Target, a DUF4138 domain-containing protein from unclassified Daejeonella: MKTYHLIMLLALLSAGSAVAQESRYTSAFNSSNKQSLINSKDLAKTIAGFKFSRLVKDKEGNISADLNKVLIHQGSFYFKFRLSNRSPIPYDIDFIRFYIRDLKAAKRTVTQEQEVYPEPVFGKELVAVAPMDRKIKVFRLTKFTVPDDKALFIEVYEKNGARHVYLKVSRSDIENARTVK

Starting binder, a 71-residue minibinder: LKAKAEAEIDGKLYKFTVNVDSDDDDPIVKPTFDPDTNTVTVKVIVDDDNGIRKVYKTFPLTDDPEYTADD

Folding the sequences together gives this model.
């Protein structure tokens, strides 16, 4: 009987990819006067192809969630979200929630939350992420602002499991969103 | 991208490098040993300007502890 152990290493990358993504993105949208209206799903498909310029990340064991730099276009925010499973166990998704929460709620007996409901505009419905795999989705929210004492949170819960991840998107992350024309 | 993986099989350590034309800085890399064929397949998952792509390279094992392939 053979005994074996599998060891994985991360790849090494150069820093130049972010500039290439911005050039491609700008080129895609500069033709608005002659090219007809770019709708939310066409923009989301373009955003889904952008190199990941990670804004926030959370990890629970071998499950990680990544959010790219927030983009704004015609009064809407776009969020490229990626969920990676580096475990041998399938990650079945119970739900993904977006909510605005008080930053100092840890000192209260009751947490004040307001759920928000983004429109999924790219990617198949996220029901599971297979072992050693990843999935992306692009979400759209109508433009909003975040008060100083709150942040936007993205929460992913595992169905029949306990591997939950939480992303925090601060007021400054929202206000520094990159404009697409 | 140099996607690197290692496998220890019967006490011997093997190292694999798969060169992928991608600028992803956080790929998924998984080696899988097939004892029936005595091969290791390295799966590389990247997320770049072509979207999520999966690259597979299979290495028949020999006495050499190190292997490299281009996609």
């Amino acid at each position: 009987m053979k005994t074996y152990h599998l060891i994985m290493l991360l790849a090494l990358l150069s820093a130049g990819s972010a500039v290439a993504q911005e050039s491609r993105y700008t080129s895609a949208f500069n033709s608005s006067n002659k090219q007809s209206l770019i709708n939310s799903k066409d923009l989301a498909k373009t955003i889904a192809g952008f190199k990941f310029s990670r804004l926030v990340k959370d990890k629970e064991g071998n499950i990680s969630a990544d959010l790219n730099k927030v983009l704004i276009h015609q009064g809407s925010f776009y969020f490229k979200f990626r969920l990676s499973n580096r475990s041998p166990i399938p990650y079945d998704i119970d739900f993904i929630r977006f909510y605005i929460r008080d930053l100092k709620a840890a000192k209260r007996t009751v947490t004040q939350e307001q759920e928000v409901y983004p429109e999924p505009v790219f990617g198949k419905e996220l029901v599971a992420v297979a072992p050693m795999d990843r999935k992306i989705k692009v979400f759209r929210l109508t433009k909003f602002t975040v008060p100083d004492d709150k942040a936007l949170f993205i929460e992913v819960y595992e169905k029949n499991g306990a591997r939950h991840v939480y992303l925090k998107v601060s007021r400054s992350d929202i206000e520094n969103a990159r404009t697409v024309k | 991208l140099k996607a690197k993986a290692e496998a220890e099989i019967d006490g011997k350590l093997y190292k694999f490098t798969v060169n992928v034309d991608s600028d992803d800085d956080d790929p998924i890399v998984k080696p899988t040993f097939d004892p029936d064929t005595n091969t290791v397949t390295v799966k590389v998952i990247v997320d770049d300007d072509n979207g999520i792509r999966k690259v597979y390279k299979t290495f028949p094992l020999t006495d050499d502890p190190e292997y490299t392939a281009d996609d």

Every structure and every effect below is computed, not measured: a structure prediction model rates each modelled interface, and the ratings are compared.

### Trial 1

K2E, I28T and D47E are made together on the starting binder. Lys2, on the first strand, lies near the target's Ala11. Ile28, on the third strand, rests against the target's Arg86, Met132, Asp133 and Arg134. Asp47, on the fourth strand, forms salt bridges with the target's Lys80 and Arg82. Does the trio help?

Prediction: affinity falls, and the starting binder remains the best design so far. The model gives no dependable placement for the three new side chains, so their contacts cannot be read. One possible reason is that Thr28 is smaller and more polar than isoleucine, but the trial cannot separate the three changes.

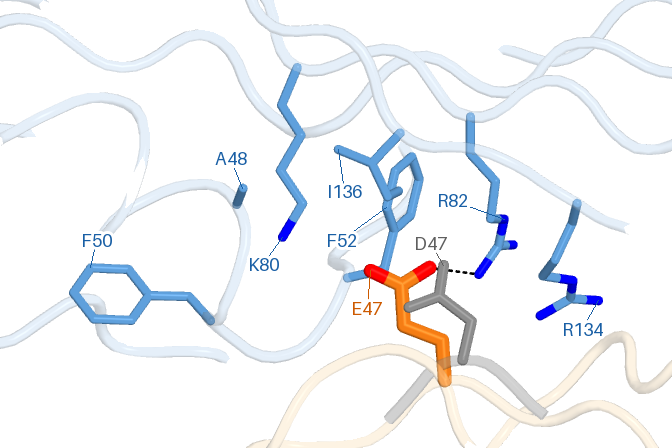
Close-up of D47E, with the old side chain gray, the new one orange and target residues, including Lys80, Arg82 and Arg134, blue. The close-ups each come from a single predicted structure, whose polar contacts are dashed; the text follows the consensus of the predictions, so the two can differ.

### Trial 2

Now A5Q and D47T are tried on the same starting binder. Ala5, on the first strand, makes slight contact with the target's Ile7. Asp47 still has its salt bridges to the target's Lys80 and Arg82. What happens when both residues become uncharged and polar?

Prediction: this is expected to be a weaker binder, and it is set aside. Neither new side chain is placed reliably. Threonine has no charge to offer Lys80 or Arg82, which probably matters, though A5Q may share the blame.

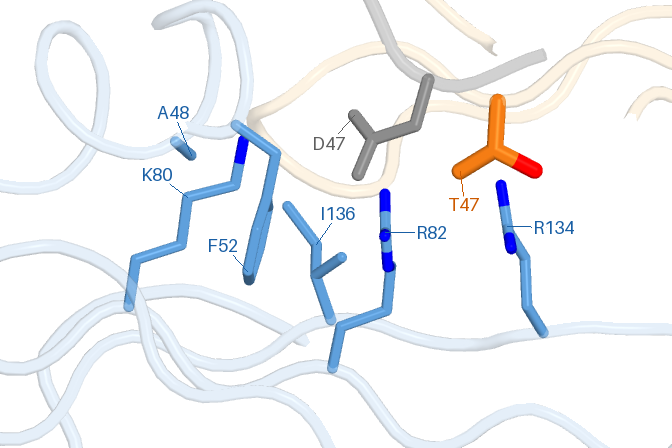
Close-up of D47T, laid onto the earlier design's pose, near the target's Lys80, Arg82 and Arg134.

### Trial 3

D24Y is a single change in the loop before the third strand. Asp24 forms a salt bridge with the target's Arg134. Is that charge worth trading for an aromatic ring with a hydroxyl?

Prediction: the variant binds more tightly, and it becomes the best design so far. The Tyr24 side chain hydrogen-bonds to the backbone of the target's Gly49 and lies against Lys51. The binder's Asp26 now pairs with the target's Arg82 and Arg134, and Asp47 also pairs with Arg134 while losing Lys80. The likely reason is that tyrosine adds contact surface while neighboring aspartates still answer Arg134's charge.

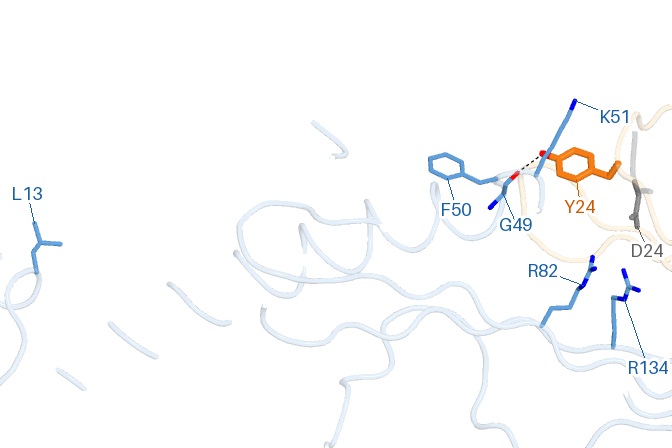
Close-up of D24Y near the target's Gly49, Lys51, Arg82 and Arg134.

### Trial 4

With Tyr24 in place, I28L and K43L are made together. Ile28 sits against the target's Arg86, Met132, Asp133 and Arg134. Lys43, on the neighboring fourth strand, lightly touches Met132 and Asp133. Do two leucines suit this surface?

Prediction: the effect is strongly negative, so the Tyr24 design stays in front. The model does not settle on a position for either leucine. Leu43 gives up a positive charge near the acidic Asp133, a plausible cost, but the share due to I28L is unknown.

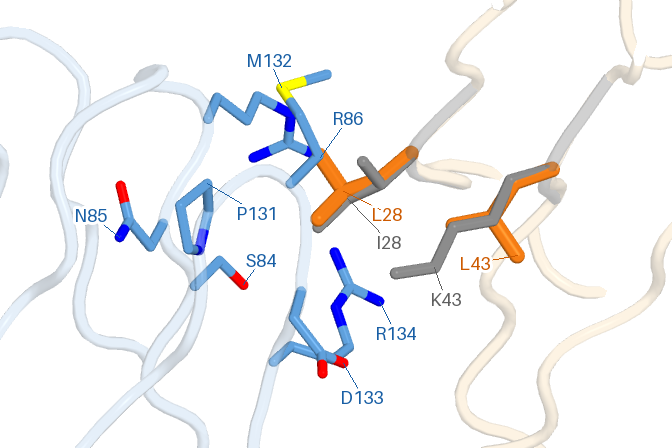
Close-up of I28L and K43L, laid onto the earlier design's pose, near the target's Arg86, Met132, Asp133 and Arg134.

### Trial 5

I28R tests position 28 alone. The isoleucine has the same target neighbors as before: Arg86, Met132, Asp133 and Arg134. Could a long, positively charged side chain do better by reaching Asp133?

Prediction: affinity drops sharply, and Ile28 is kept. The arginine's position is uncertain, so no new contact can be claimed. The probable trouble is charge: a positive group is brought close to the target's own Arg86 and Arg134.

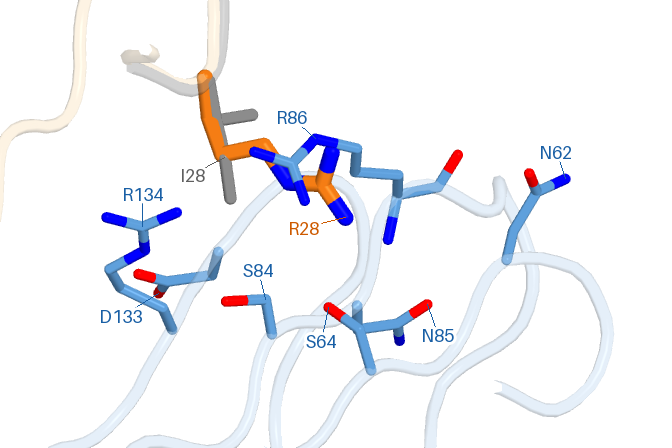
Close-up of I28R, laid onto the earlier design's pose, near the target's Arg86, Asp133 and Arg134.

### Trial 6

D48E lengthens an acidic side chain in the loop after the fourth strand. Asp48 has only slight contact with the target's Ala48 and Gly49. Does the extra length matter at such a lightly used position?

Prediction: the variant is expected to be a weaker binder, and Asp48 stays. Glu48 has no trustworthy placement. The charge is unchanged, and the contacts do not explain the loss.

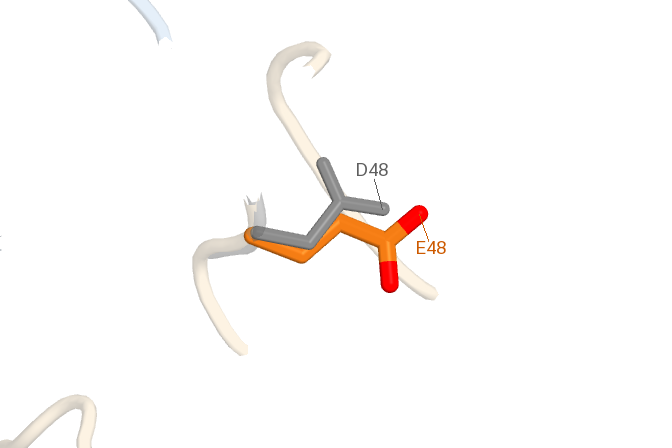
Close-up of D48E, where no target residue is close enough to be drawn.

### Trial 7

K30Y and I52V come as a pair. Lys30, on the third strand, lies along the target's Met132. Ile52, on the fifth strand, rests against the target's Arg134 and Ile136. What do an aromatic ring at one site and a slightly smaller side chain at the other do?

Prediction: affinity rises by a large margin, and both changes are carried forward. Tyr30 reaches the target's Leu6 and Met8 as well as Met132, while Val52 keeps both of its neighbors. Elsewhere, the binder's Asp25 gains a salt bridge with Arg82. Tyrosine's broad ring probably suits these nonpolar side chains better than lysine does, but the pair was never split.

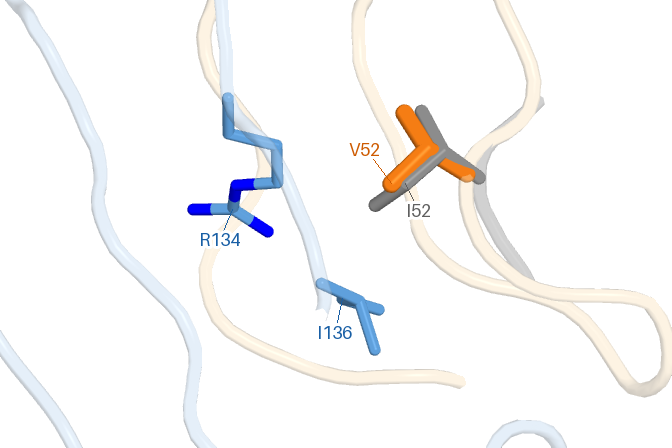
Close-up of I52V near the target's Arg134 and Ile136, with the old binder laid onto the new pose.

### Trial 8

E6L, D49Y and K54E are combined on the improved design. Glu6, on the first strand, shares a backbone-to-backbone hydrogen bond with the target's Ile7 and lies against Ile7 and Leu9. Asp49, in a loop, just reaches Gly49. Lys54, on the fifth strand, has a salt bridge with Asp133. Can the three replacements hold these places?

Prediction: this variant binds far more weakly and is dropped. Leu6 has only light contact with the target's Ile7 and Met8, Tyr49 does no more than Asp49 did, and Glu54 has no lasting target contact. Putting a negative charge where lysine faced Asp133 likely hurts, although the other two changes may contribute.

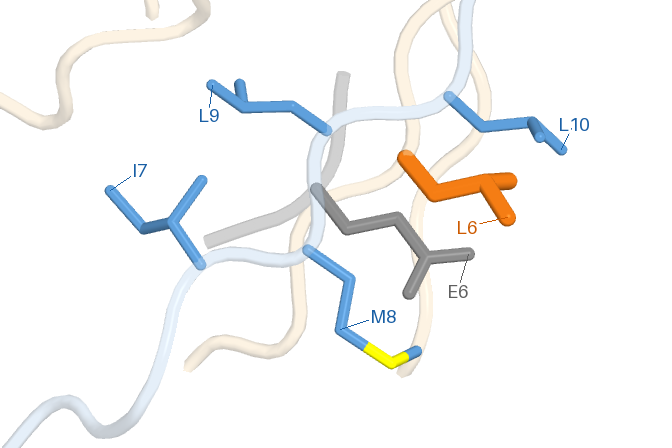
Close-up of E6L near the target's Ile7, Met8 and Leu9.

### Trial 9

Next come E8S, V29Y and F33M. Glu8 pairs backbone to backbone with the target's His5, Val29 grazes Met8 and Leu9, and Phe33 lies against Lys2 and Tyr4. Is this edge of the interface open to change?

Prediction: the effect is negative and large, so all three original residues remain. None of the replacements keeps a steady contact with the target. The binder's Glu6 and Ile9 also lose contacts nearby. Methionine lacks the aromatic ring that phenylalanine set against Tyr4, which may be part of the cause.

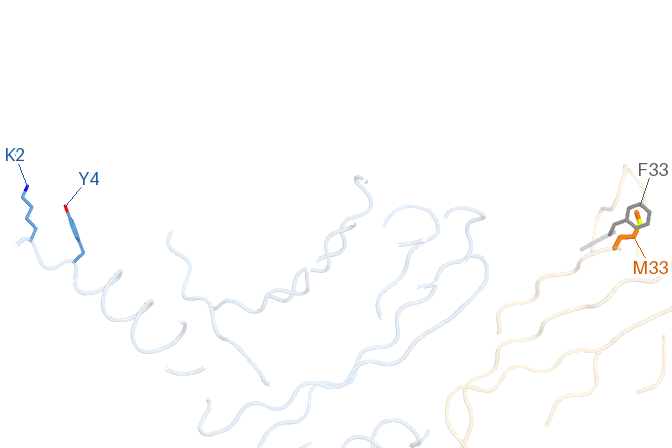
Close-up of F33M near the target's Lys2 and Tyr4.

### Trial 10

L1F enlarges the binder's first residue. Leu1 makes light contact with the target's Ala11, Leu12 and Leu13. Would a bigger nonpolar side chain find more to hold?

Prediction: affinity falls, and Leu1 stays. Phe1 has no stable target contact, and the binder's Tyr24 loses both its hydrogen bond to Gly49 and its contact with Lys51. A few contacts appear elsewhere, such as Asp25 with Phe52. Phenylalanine's bulk may simply not be accommodated here.

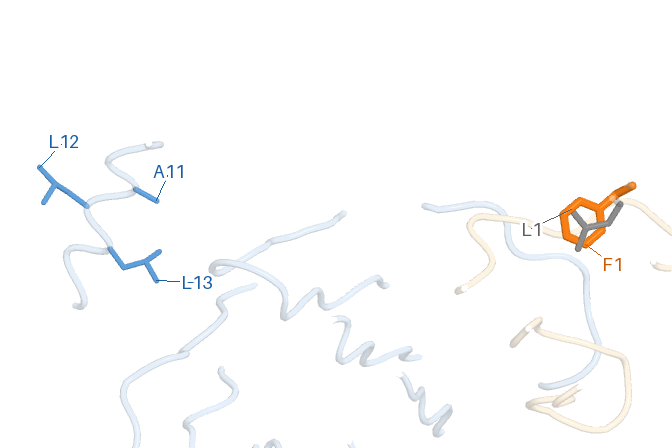
Close-up of L1F near the target's Ala11, Leu12 and Leu13.

### Trial 11

D23E and K43R each keep the charge but extend the side chain. Asp23, in the acidic loop, forms a salt bridge with the target's Lys51. The Lys43 side chain hydrogen-bonds to the backbone of Met132. Is charge all that counts?

Prediction: the variant is expected to be a much weaker binder, and neither change is kept. Glu23 only brushes Lys51, without the salt bridge. Arg43, by contrast, bonds to the backbone of Pro131 and Met132 and lies against Met132. The longer acid at 23 is therefore the likelier culprit, though the two were not tested apart.

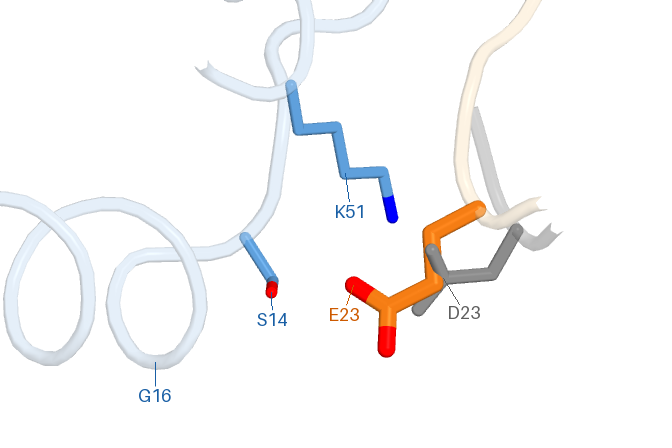
Close-up of D23E near the target's Ser14, Gly16 and Lys51.

### Trial 12

A3G, Y24N and P35A all reduce side-chain size. Ala3 lightly touches the target's Ala11. Tyr24 bonds to the backbone of Gly49 and rests against Gly49 and Lys51. Pro35 has no steady target contact. How much does the interface miss what is trimmed?

Prediction: affinity falls steeply, and the earlier residues stay. Asn24 makes only faint contact with the target's Arg82 and Arg134, while Gly3 and Ala35 have no steady contact. The binder also shifts, and Glu6 and Glu8 lose their backbone pairing with the target. Losing tyrosine's aromatic surface is a reasonable explanation, but not an isolated one.

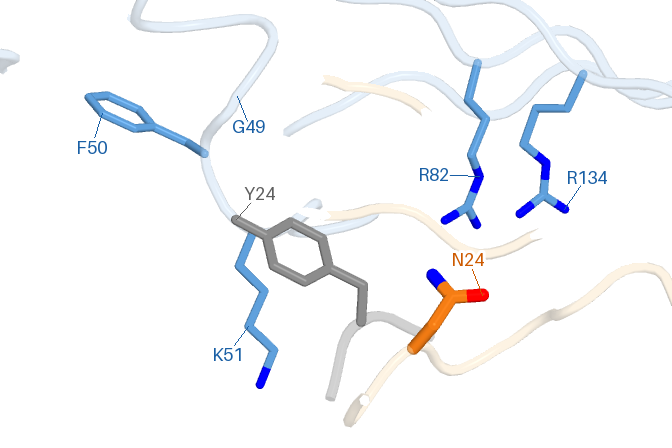
Close-up of Y24N near the target's Gly49, Lys51, Arg82 and Arg134.

### Trial 13

L1K returns to the first residue. Leu1 still lies near the target's Ala11, Leu12 and Leu13. What if it carries a positive charge instead?

Prediction: the variant binds more weakly, so leucine is retained. Lys1 has no steady contact, the binder shifts, and the backbone pairing of Glu6 and Glu8 is lost. Asp26 does gain a salt bridge with the target's Lys57. A charged group probably gains little beside such nonpolar neighbors.

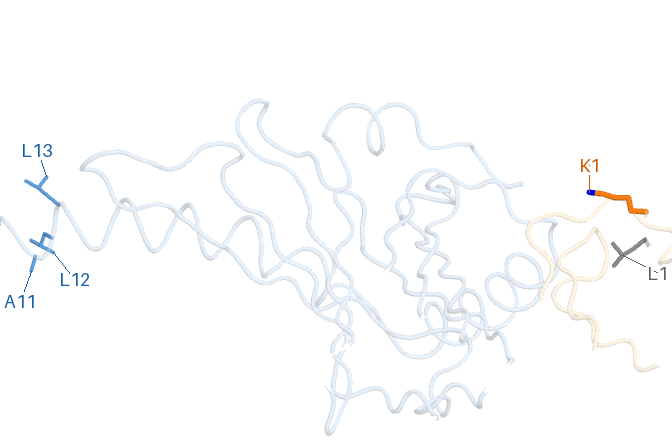
Close-up of L1K near the target's Ala11, Leu12 and Leu13.

### Trial 14

D23E, P27H and I45T are made together. Asp23 has its salt bridge with the target's Lys51. Pro27 lies against Ala11, and its backbone hydrogen-bonds to Arg86. Ile45, on the fourth strand, covers part of Arg134. Can more polar or longer side chains serve here?

Prediction: the effect is strongly negative, and the best design so far is unchanged. Glu23 again loses the salt bridge, and His27 touches Arg86 and Arg134 only lightly, without the backbone bond. Thr45 still lies against Arg134. The binder shifts as well. The lost charge pairing at 23 may contribute, but the changes cannot be ranked.

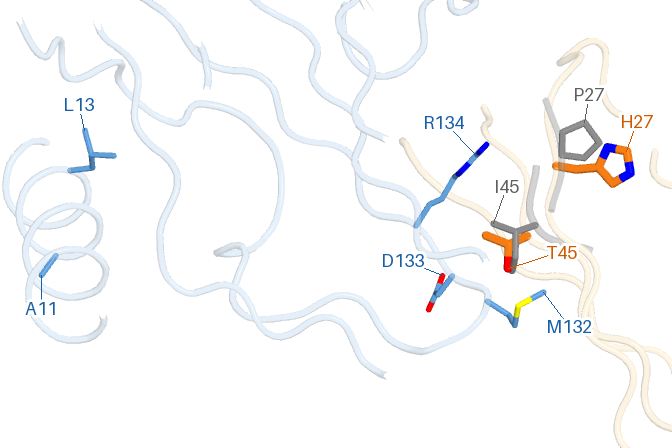
Close-up of I45T and P27H near the target's Ala11, Met132, Asp133 and Arg134.

### Trial 15

I45V, D49E and D70N form the next set. Ile45 rests against the target's Arg134, Asp49 is only just in reach of Gly49, and Asp70, on the last strand, has no steady target contact. Do such mild replacements register at all?

Prediction: affinity rises, and all three changes are carried forward. Val45 keeps its place against Arg134, Glu49 touches Gly49 as lightly as before, and Asn70 remains without steady contact. The binder's Lys54 gains contact with Asp133. These small differences do not clearly explain the gain, nor show which change brings it.

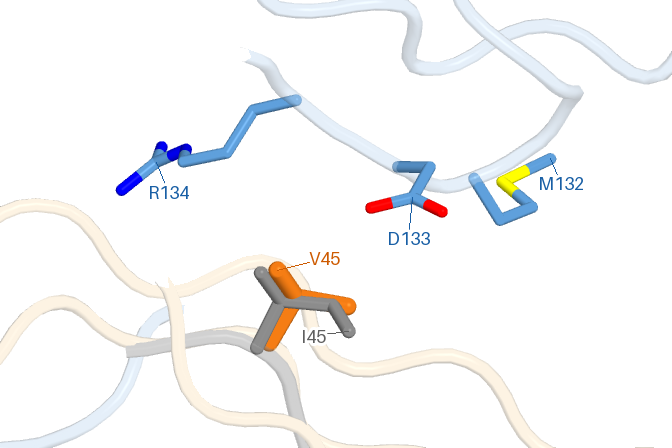
Close-up of I45V near the target's Met132, Asp133 and Arg134.

### Trial 16

P27Q changes the loop proline alone. Pro27 hydrogen-bonds through its backbone to the target's Arg86. Since a backbone bond need not depend on the side chain, is glutamine an equal substitute?

Prediction: it is expected to be a weaker binder, and Pro27 stays. Gln27 does keep the backbone bond, but the binder shifts. Asp25 loses its salt bridges with the target's Arg54 and Arg82, and Asp26 loses its backbone bond to Arg86. The loss probably lies in these neighboring charge contacts rather than at position 27 itself.

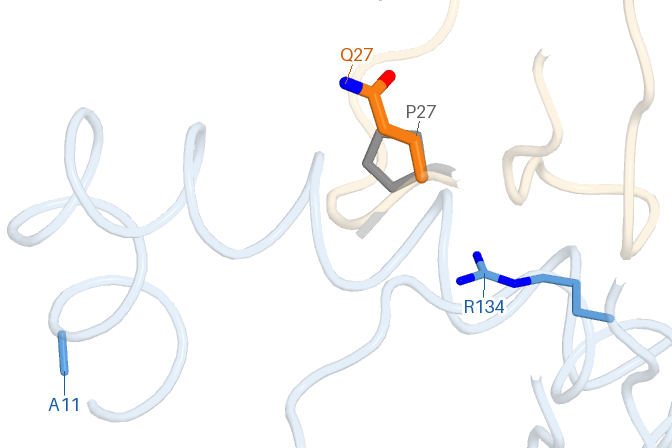
Close-up of P27Q near the target's Ala11 and Arg134.

### What this target wants from a binder

The best design overall is the one from trial 15, predicted to bind far more tightly than the starting binder. It carries D24Y, K30Y, I45V, D49E, I52V and D70N.

Final binder: LKAKAEAEIDGKLYKFTVNVDSDYDDPIVYPTFDPDTNTVTVKVVVDDENGVRKVYKTFPLTDDPEYTAND

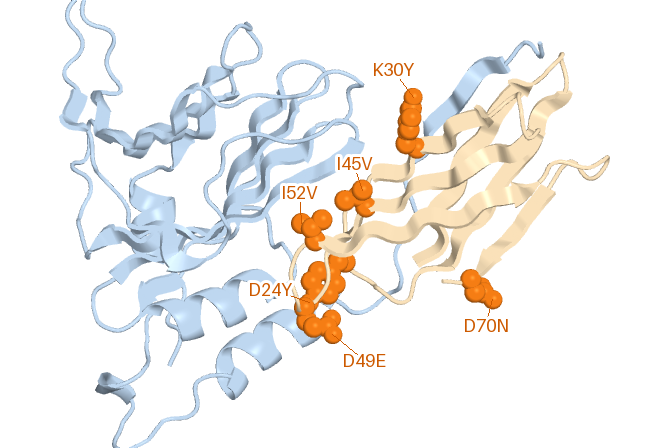
The whole final complex, target pale blue and binder pale orange, with side chains that differ from the start shown as orange spheres.

The target presents a strongly basic patch, and the predictions favor an acidic loop against it. Asp23 pairs with Lys51, Asp25 with Arg54 and Arg82, and Asp26 with Arg82, Arg86 and Arg134. Asp47 adds pairs with Arg82 and Arg134. Length seems to matter as well as charge: glutamate at 23 or 47 appears only in weaker variants, though always alongside other changes.

Within that loop, position 24 favors tyrosine, which beats aspartate in a direct comparison. Position 27 favors proline over glutamine.

On the strands, position 28 wants isoleucine. Arginine is clearly unfavorable there, and leucine and threonine appear only in losing combinations. Tyrosine at 30 and valine at 52 came in together with a large gain, so their separate worth is unknown. Valine at 45 carries the same doubt. Lysine at 43 and 54 suits the surroundings of Met132 and Asp133, and an acid at 54 looks risky.

At the first residue, leucine is preferred to both phenylalanine and lysine. What to avoid, then, is positive charge beside the target's arginines, negative charge beside Asp133, and the assumption that a lightly touching residue is free to change: D48E is predicted to cost affinity too.